Scientist: The target is a DUF1059 domain-containing protein from Nocardioides: MTAYAGACQDLGFICDWRVSADRRSAAVDGLVDHLNEIHATGSTSPALSAVVDSHITETPAGTSGGAHTKEHAS

The starting antibody Fv, numbered sequentially along each chain, is: VH: EVQLVESGGGLVQPGGSLRLSCAASGFTFSSSNMVWVRQAPGKGLEWVAFIVFVLDVTYYADTMKGRFTISRDNSKNTLYLQMNSLRAEDTAVYYCTRLRQGDYTLDVWGQGTLVTVSS VL: DIQMTQSPSSLSASVGDRVTITCSASSSNNLLYWYQQKPGKSPKPWIYRVSNLESGVPSRFSGSGSGTDFTLTISSLQPEDFATYYCQHPSSRTMTFGQGTKVEIK

Modelled complex:
Amino acid sequence: MTAYAGACQDLGFICDWRVSADRRSAAVDGLVDHLNEIHATGSTSPALSAVVDSHITETPAGTSGGAHTKEHAS
Amino acid sequence: EVQLVESGGGLVQPGGSLRLSCAASGFTFSSSNMVWVRQAPGKGLEWVAFIVFVLDVTYYADTMKGRFTISRDNSKNTLYLQMNSLRAEDTAVYYCTRLRQGDYTLDVWGQGTLVTVSS
Amino acid sequence: DIQMTQSPSSLSASVGDRVTITCSASSSNNLLYWYQQKPGKSPKPWIYRVSNLESGVPSRFSGSGSGTDFTLTISSLQPEDFATYYCQHPSSRTMTFGQGTKVEIK
Repeated sequence: MTAYAGACQDLGFICDWRVSADRRSAAVDGLVDHLNEIHATGSTSPALSAVVDSHITETPAGTSGGAHTKEHAS
Repeated sequence: EVQLVESGGGLVQPGGSLRLSCAASGFTFSSSNMVWVRQAPGKGLEWVAFIVFVLDVTYYADTMKGRFTISRDNSKNTLYLQMNSLRAEDTAVYYCTRLRQGDYTLDVWGQGTLVTVSS
Repeated sequence: DIQMTQSPSSLSASVGDRVTITCSASSSNNLLYWYQQKPGKSPKPWIYRVSNLESGVPSRFSGSGSGTDFTLTISSLQPEDFATYYCQHPSSRTMTFGQGTKVEIK
């Protein structure tokens, strides 16, 4: 199972929130939604989605286990 | 060597404007978060503004909102602070500093530039 | 908005003394940082995330605390430790410094 992960901190925000999903698009959308809700970055910017996508990391299947659920830091 | 050098401070009258610059070297400026912090003579540290490298998202202390603008020019490795409608209470040494990736520490500081707002 | 209050505002101490500086937050948090500043110099990072010493910080320094109450402790004060210490909290949209604690030679 491939996992796709993003960390709000990697985009420069002071924030421990993270996402993990089984599809890249779900990880991107989850992080974009978080940025818009918490950091007020912009609700519909294609530039935001592109930047977020460039900071999503992929974990190859098998050894890491199934990291398919979103992880929220408070 | 990682280095930040502020410039542009000086004497200005109340109501005036001034632009501070911070020249960065020794690190990848375009992927770094930058912060302005000031210190009035004999007083403590006060946060002014913060710019996130992603999309240049900015945040300001409440007392500076509407008067100060943080910005950056990645082609020149330079951070800016535009200060308008200056008041006597804006008199301070202004530091630029870098927010360290991973732990939010303000890890590199410039030497500061003095702004004096006086009639 | 979290307010940070340091205590004391200043203290006088002798070389060898144990010194404790406190920082109280107006609401619970776990991101607490300490900076050292000597007169005429820029601040230096000193302790990050409550208890982690920056590289080069002597082991006589320690940080502790949780919730709203945090401390910086110097177990045996040395001549080079006379400085002003600031606590700081970074949040998602703001950064707040305490007012500082000046440690002076007695």

Colleague: All structures and effects here are computed from predictions of the binding interface, not measured.

Scientist: What does the first candidate, VH N33T, do?

Colleague: Predicted affinity increases, and this becomes the parent sequence. Threonine keeps asparagine's hydrogen bond to the backbone of target Gly12 but no longer rests against that residue. The shorter side chain may make the bond more comfortably.

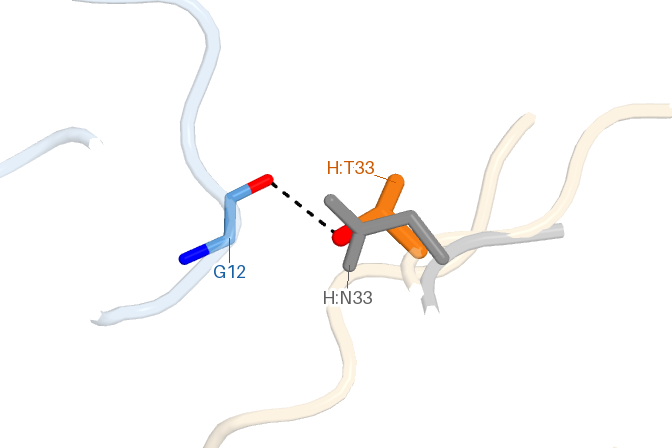
VH N33T beside target Gly12, with the old side chain gray, the new one orange and the target blue. In every panel, a dashed line is a polar contact in that particular model; the text goes by what most predictions agree on, which may be fewer bonds.

Scientist: What about VH F50M?

Colleague: It is predicted to be neutral, so the parent sequence stays. Methionine lies against target Ile14 as phenylalanine does, suggesting that a flexible hydrophobic chain can stand in for the ring.

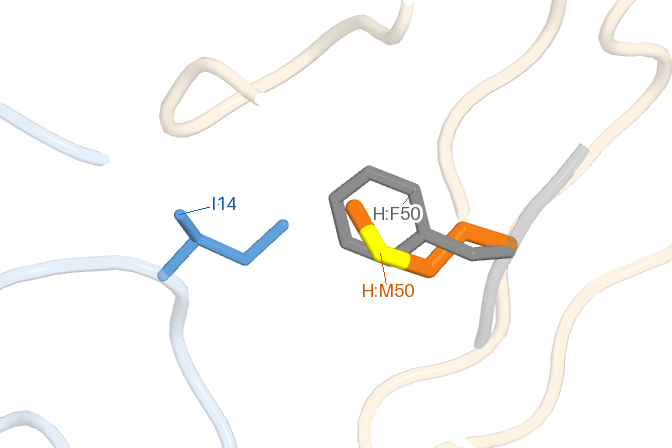
VH F50M with target Ile14.

Scientist: And VL S92D?

Colleague: Predicted affinity is about the same, and serine stays. It only grazes target Ile14, Ile38, His39 and Ser74, while aspartate settles against His39 without apparent benefit.

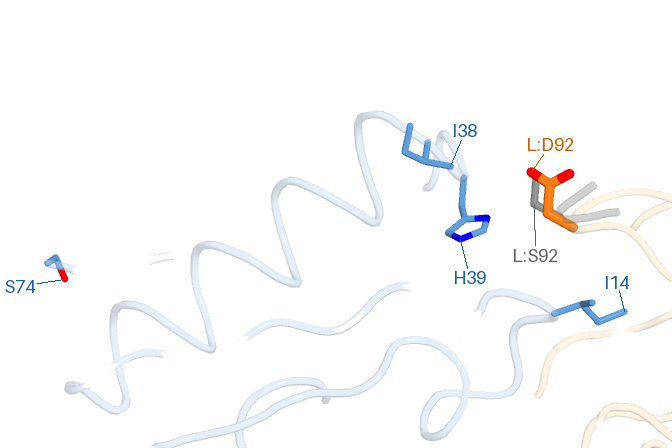
VL S92D with target Ile14, Ile38, His39 and Ser74.

Scientist: How does VH T33N fare together with VH Y59L?

Colleague: Predicted affinity is far lower, so neither is kept. Asparagine restores the original packing against target Gly12, while leucine loses tyrosine's hydrogen bond to the target His39 backbone. Target Asp16 also loses its hydrogen bond with VH Tyr104 and its salt bridge with VL Arg49. Undoing the earlier gain probably contributes, but leucine's share is not isolated.

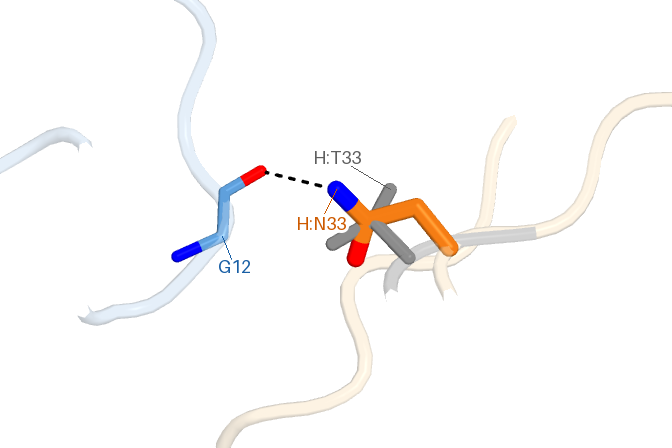
VH T33N with target Gly12.

Scientist: What happens with VH Y59G alone?

Colleague: It is predicted to be harmless, though it is not adopted. The bond to target His39 disappears, and VH Phe50 leaves target Ile14. New contacts may compensate: VH Val54 meets target Phe13, while target Ile14 gains packing from VL Met95 and a backbone-to-backbone hydrogen bond with VL Ser92.

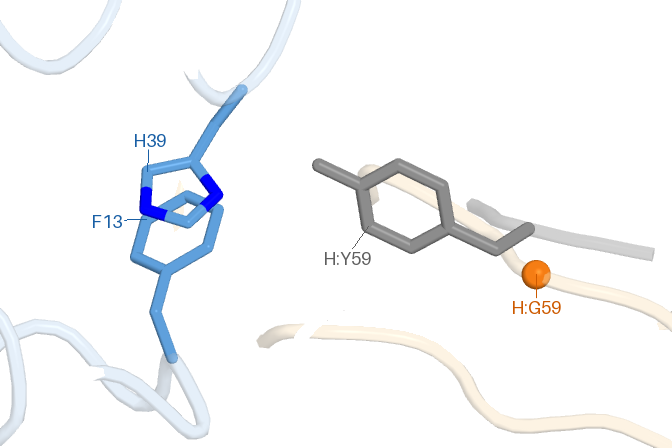
VH Y59G with target Phe13 and His39.

Scientist: What does VH V52Q do?

Colleague: It is predicted to diminish binding, so valine remains. Both side chains sit against target Gly12 and Phe13, so the contacts alone do not explain it. Burying a longer, polar side chain beside an aromatic ring may be costly.

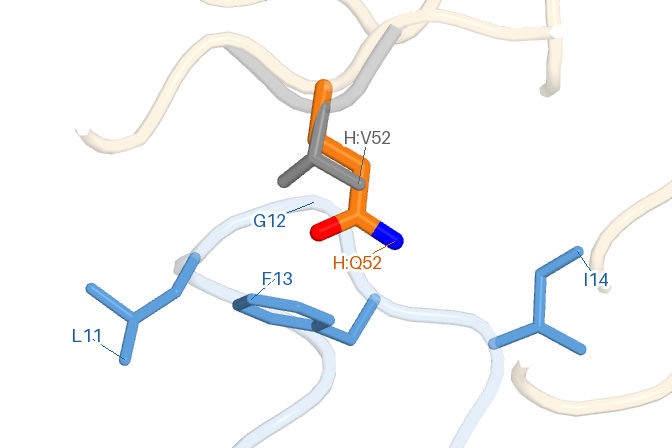
VH V52Q with target Leu11, Gly12, Phe13 and Ile14.

Scientist: And VH F53P with VH D56G, both in CDR-H2?

Colleague: Together they are predicted to be neutral, and the parent sequence stands. Proline covers target Leu11 and Gly12 as phenylalanine does, and neither aspartate nor glycine at VH 56 makes lasting contact with the target.

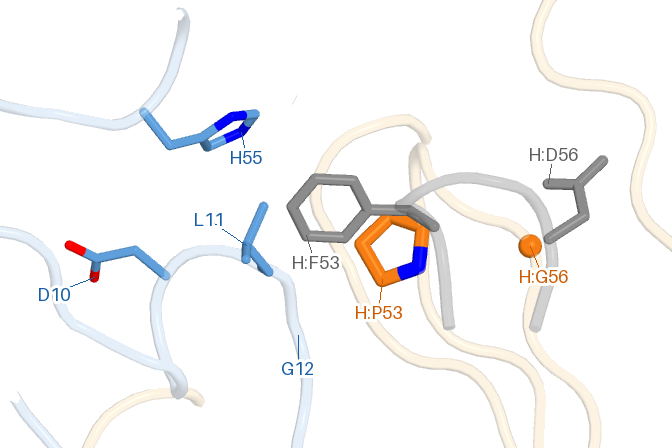
VH F53P and D56G with target Asp10, Leu11, Gly12 and His55.

Scientist: What about VH F50V plus VH F53L?

Colleague: Predicted affinity decreases, and the pair is dropped. Leucine still covers target Leu11 and Gly12, but valine seems too short to reach target Ile14, and VH Tyr104 loses a hydrogen bond to target Gln9. Fresh packing by VH Thr33, VH Val54 and VL Met95 does not make up the difference. Neither substitution can be blamed alone.

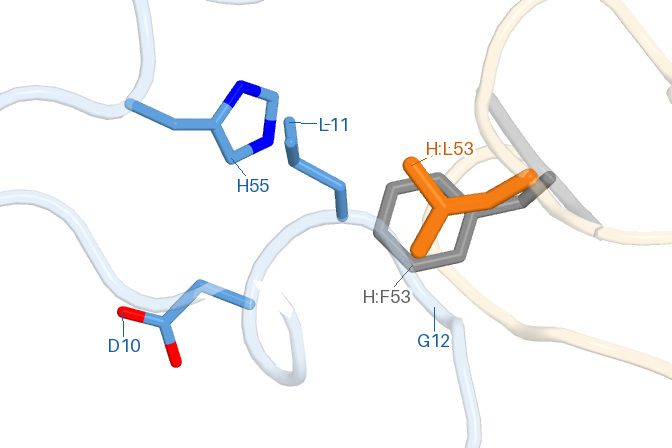
VH F53L with target Asp10, Leu11, Gly12 and His55.

Scientist: How does the candidate with VH V52W and VH G102L compare?

Colleague: It is predicted to be strongly deleterious and is set aside. Tryptophan keeps valine's contacts, reaches target Leu11 and Leu48, and hydrogen-bonds to the Leu11 backbone. The backbone of VH Leu102 bonds to target Gln9, which glycine only brushes in the parent sequence. However, VH Val57 leaves target Phe13, and VH Tyr104 loses its bond to Gln9. The added bulk may displace useful contacts while creating others.

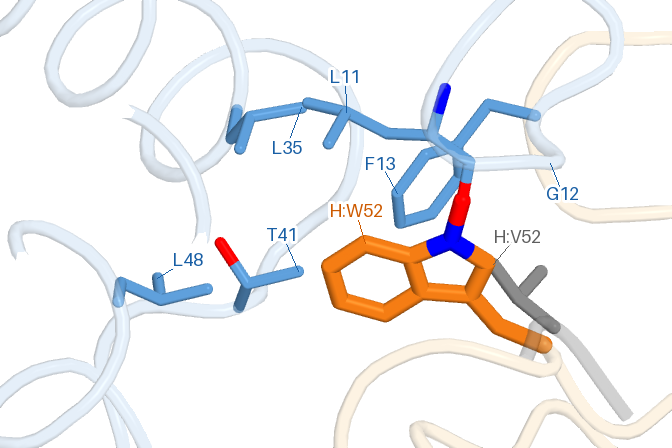
VH V52W with target Leu11, Gly12, Phe13, Leu35, Thr41 and Leu48.

Scientist: What comes of VH Y104F with VL R93L?

Colleague: The pair is predicted to boost binding, and both join the parent sequence. Phenylalanine gives up tyrosine's hydrogen bonds to target Gln9, Cys15 and Asp16, but lies against all three and Ile14. Leucine trades arginine's bond to the target Ile38 backbone for packing against target His39. VL Ser92 now bonds to that Ile38 backbone and, through its own backbone, to His39. Nonpolar packing with rearranged hydrogen bonds may suit this surface, though the credit cannot be divided.

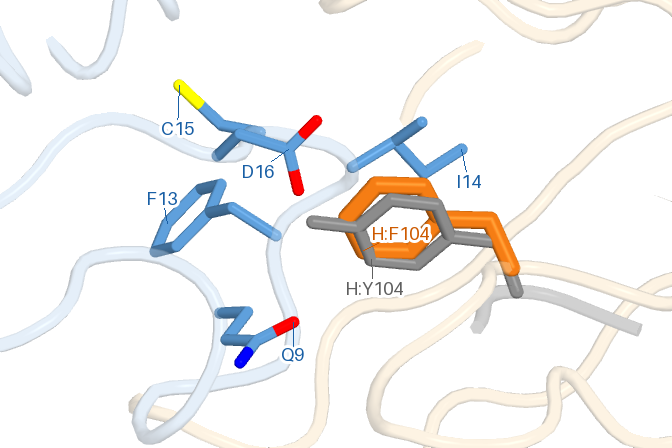
VH Y104F with target Gln9, Phe13, Ile14, Cys15 and Asp16.

Scientist: What does VH V52N do on that background?

Colleague: Predicted affinity decreases sharply, so valine stays. Asparagine bonds to the target Leu11 backbone and still meets Phe13, but loses valine's packing against Gly12. VH Leu55 also leaves target Val51, and VL Ser92 loses its bond to target Ile38. As with glutamine, an amide seems poorly suited to this spot.

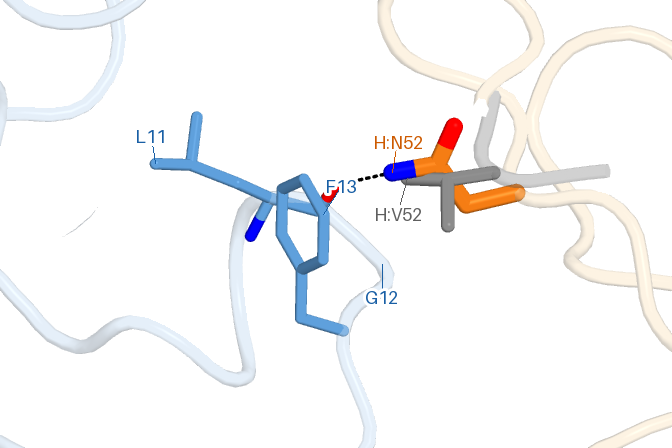
VH V52N with target Leu11, Gly12 and Phe13.

Scientist: And VH F50L?

Colleague: This substitution is predicted to be very harmful and is not kept. Leucine still touches target Ile14, but VL Ser92 loses its bonds to target Ile38 and His39. Since methionine is tolerated in the earlier parent sequence, leucine's branched shape may be what unsettles the interface.

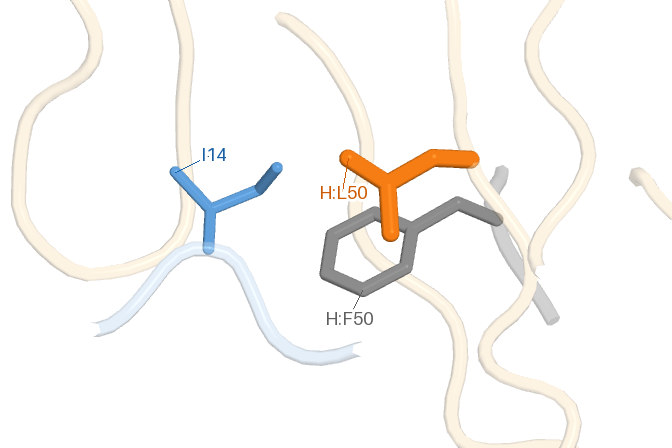
VH F50L with target Ile14.

Scientist: What about VH T33H combined with VL P90I?

Colleague: Predicted affinity is much lower, and both are discarded. In the parent sequence, threonine bonds to the target Gly12 backbone and proline rests against target Ile14. This candidate has no reliably predicted binding arrangement, so crowding by the larger side chains is only a guess.

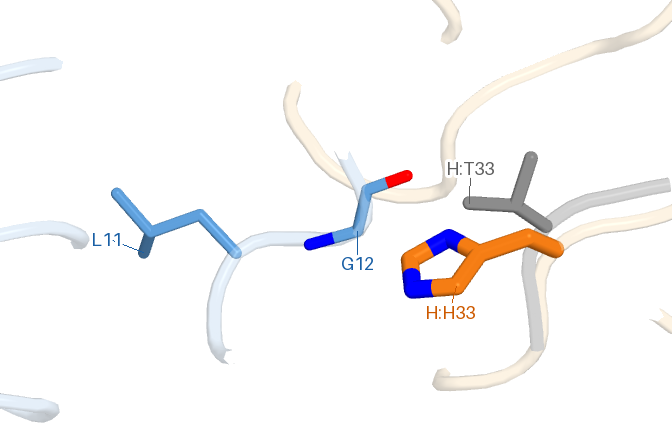
VH T33H with target Leu11 and Gly12.

Scientist: How do VH F104L and VL S92Y fare?

Colleague: They are predicted to diminish binding, leaving the parent sequence unchanged. Of phenylalanine's target contacts, leucine retains only Ile14, which VH Leu99 no longer touches. Tyrosine lies against target Cys15, Ile38 and His39 but lacks serine's hydrogen bonds. Either the reduced coverage or the missing bonds could matter.

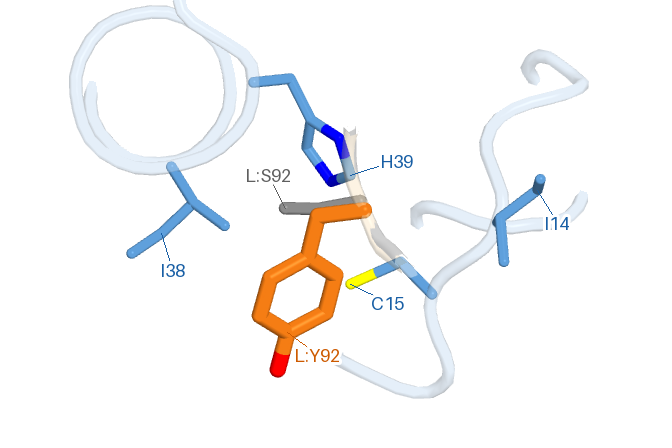
VL S92Y with target Ile14, Cys15, Ile38 and His39.

Scientist: And VL P90M with VL L93E, in CDR-L3?

Colleague: Predicted affinity is lower, so neither carries forward. Methionine keeps proline's contact with target Ile14, but glutamate loses leucine's packing against target His39 and only skims Ile38. VH Leu55, Tyr59 and Phe104 also lose contacts with target Val51, His39 and Asp16, respectively. The new charge or the loss of proline's rigidity could be responsible.

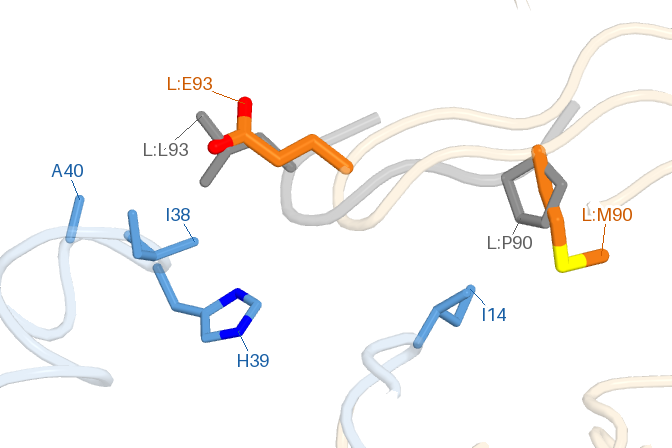
VL L93E and P90M with target Ile14, Ile38, His39 and Ala40.

Scientist: Which candidate is best overall?

Colleague: The one carrying VH N33T, VH Y104F and VL R93L, whose predicted affinity is far higher than the starting design's: VH: EVQLVESGGGLVQPGGSLRLSCAASGFTFSSSTMVWVRQAPGKGLEWVAFIVFVLDVTYYADTMKGRFTISRDNSKNTLYLQMNSLRAEDTAVYYCTRLRQGDFTLDVWGQGTLVTVSS VL: DIQMTQSPSSLSASVGDRVTITCSASSSNNLLYWYQQKPGKSPKPWIYRVSNLESGVPSRFSGSGSGTDFTLTISSLQPEDFATYYCQHPSSLTMTFGQGTKVEIK

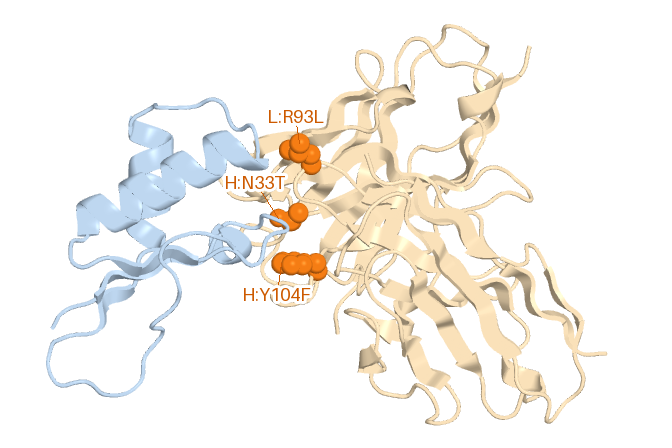
The final complex, with the target pale blue, the binder pale orange and side chains that differ from the start as orange spheres.

Scientist: So what does this target want from a binder?

Colleague: The predictions favor well-fitted nonpolar cover over the target stretch from Leu11 to Asp16. Compact VH Val52 meets Gly12 and Phe13, while VH Phe50, Leu99 and Phe104 join VL Pro90 around Ile14. VH Val54 and Leu55 extend the cover to the target helix bearing Val51, and VL Leu93 meets target His39.

The favored polar contacts include small hydroxyl residues, VH Thr33 and VL Ser92, bonding to the target backbone at Gly12 and Ile38, and a salt bridge from VL Arg49 to target Asp16. There is some latitude, with methionine tolerated at VH 50, glycine at VH 59, and proline at VH 53 alongside glycine at VH 56.

The predictions argue against amides at VH 52 and leucine at VH 50. Less certainly, because the evidence comes from paired substitutions, they also disfavor bulk at VH 33, VH 52 or VL 92, losing the ring at VH 104, replacing VL Pro90, and a negative charge at VL 93.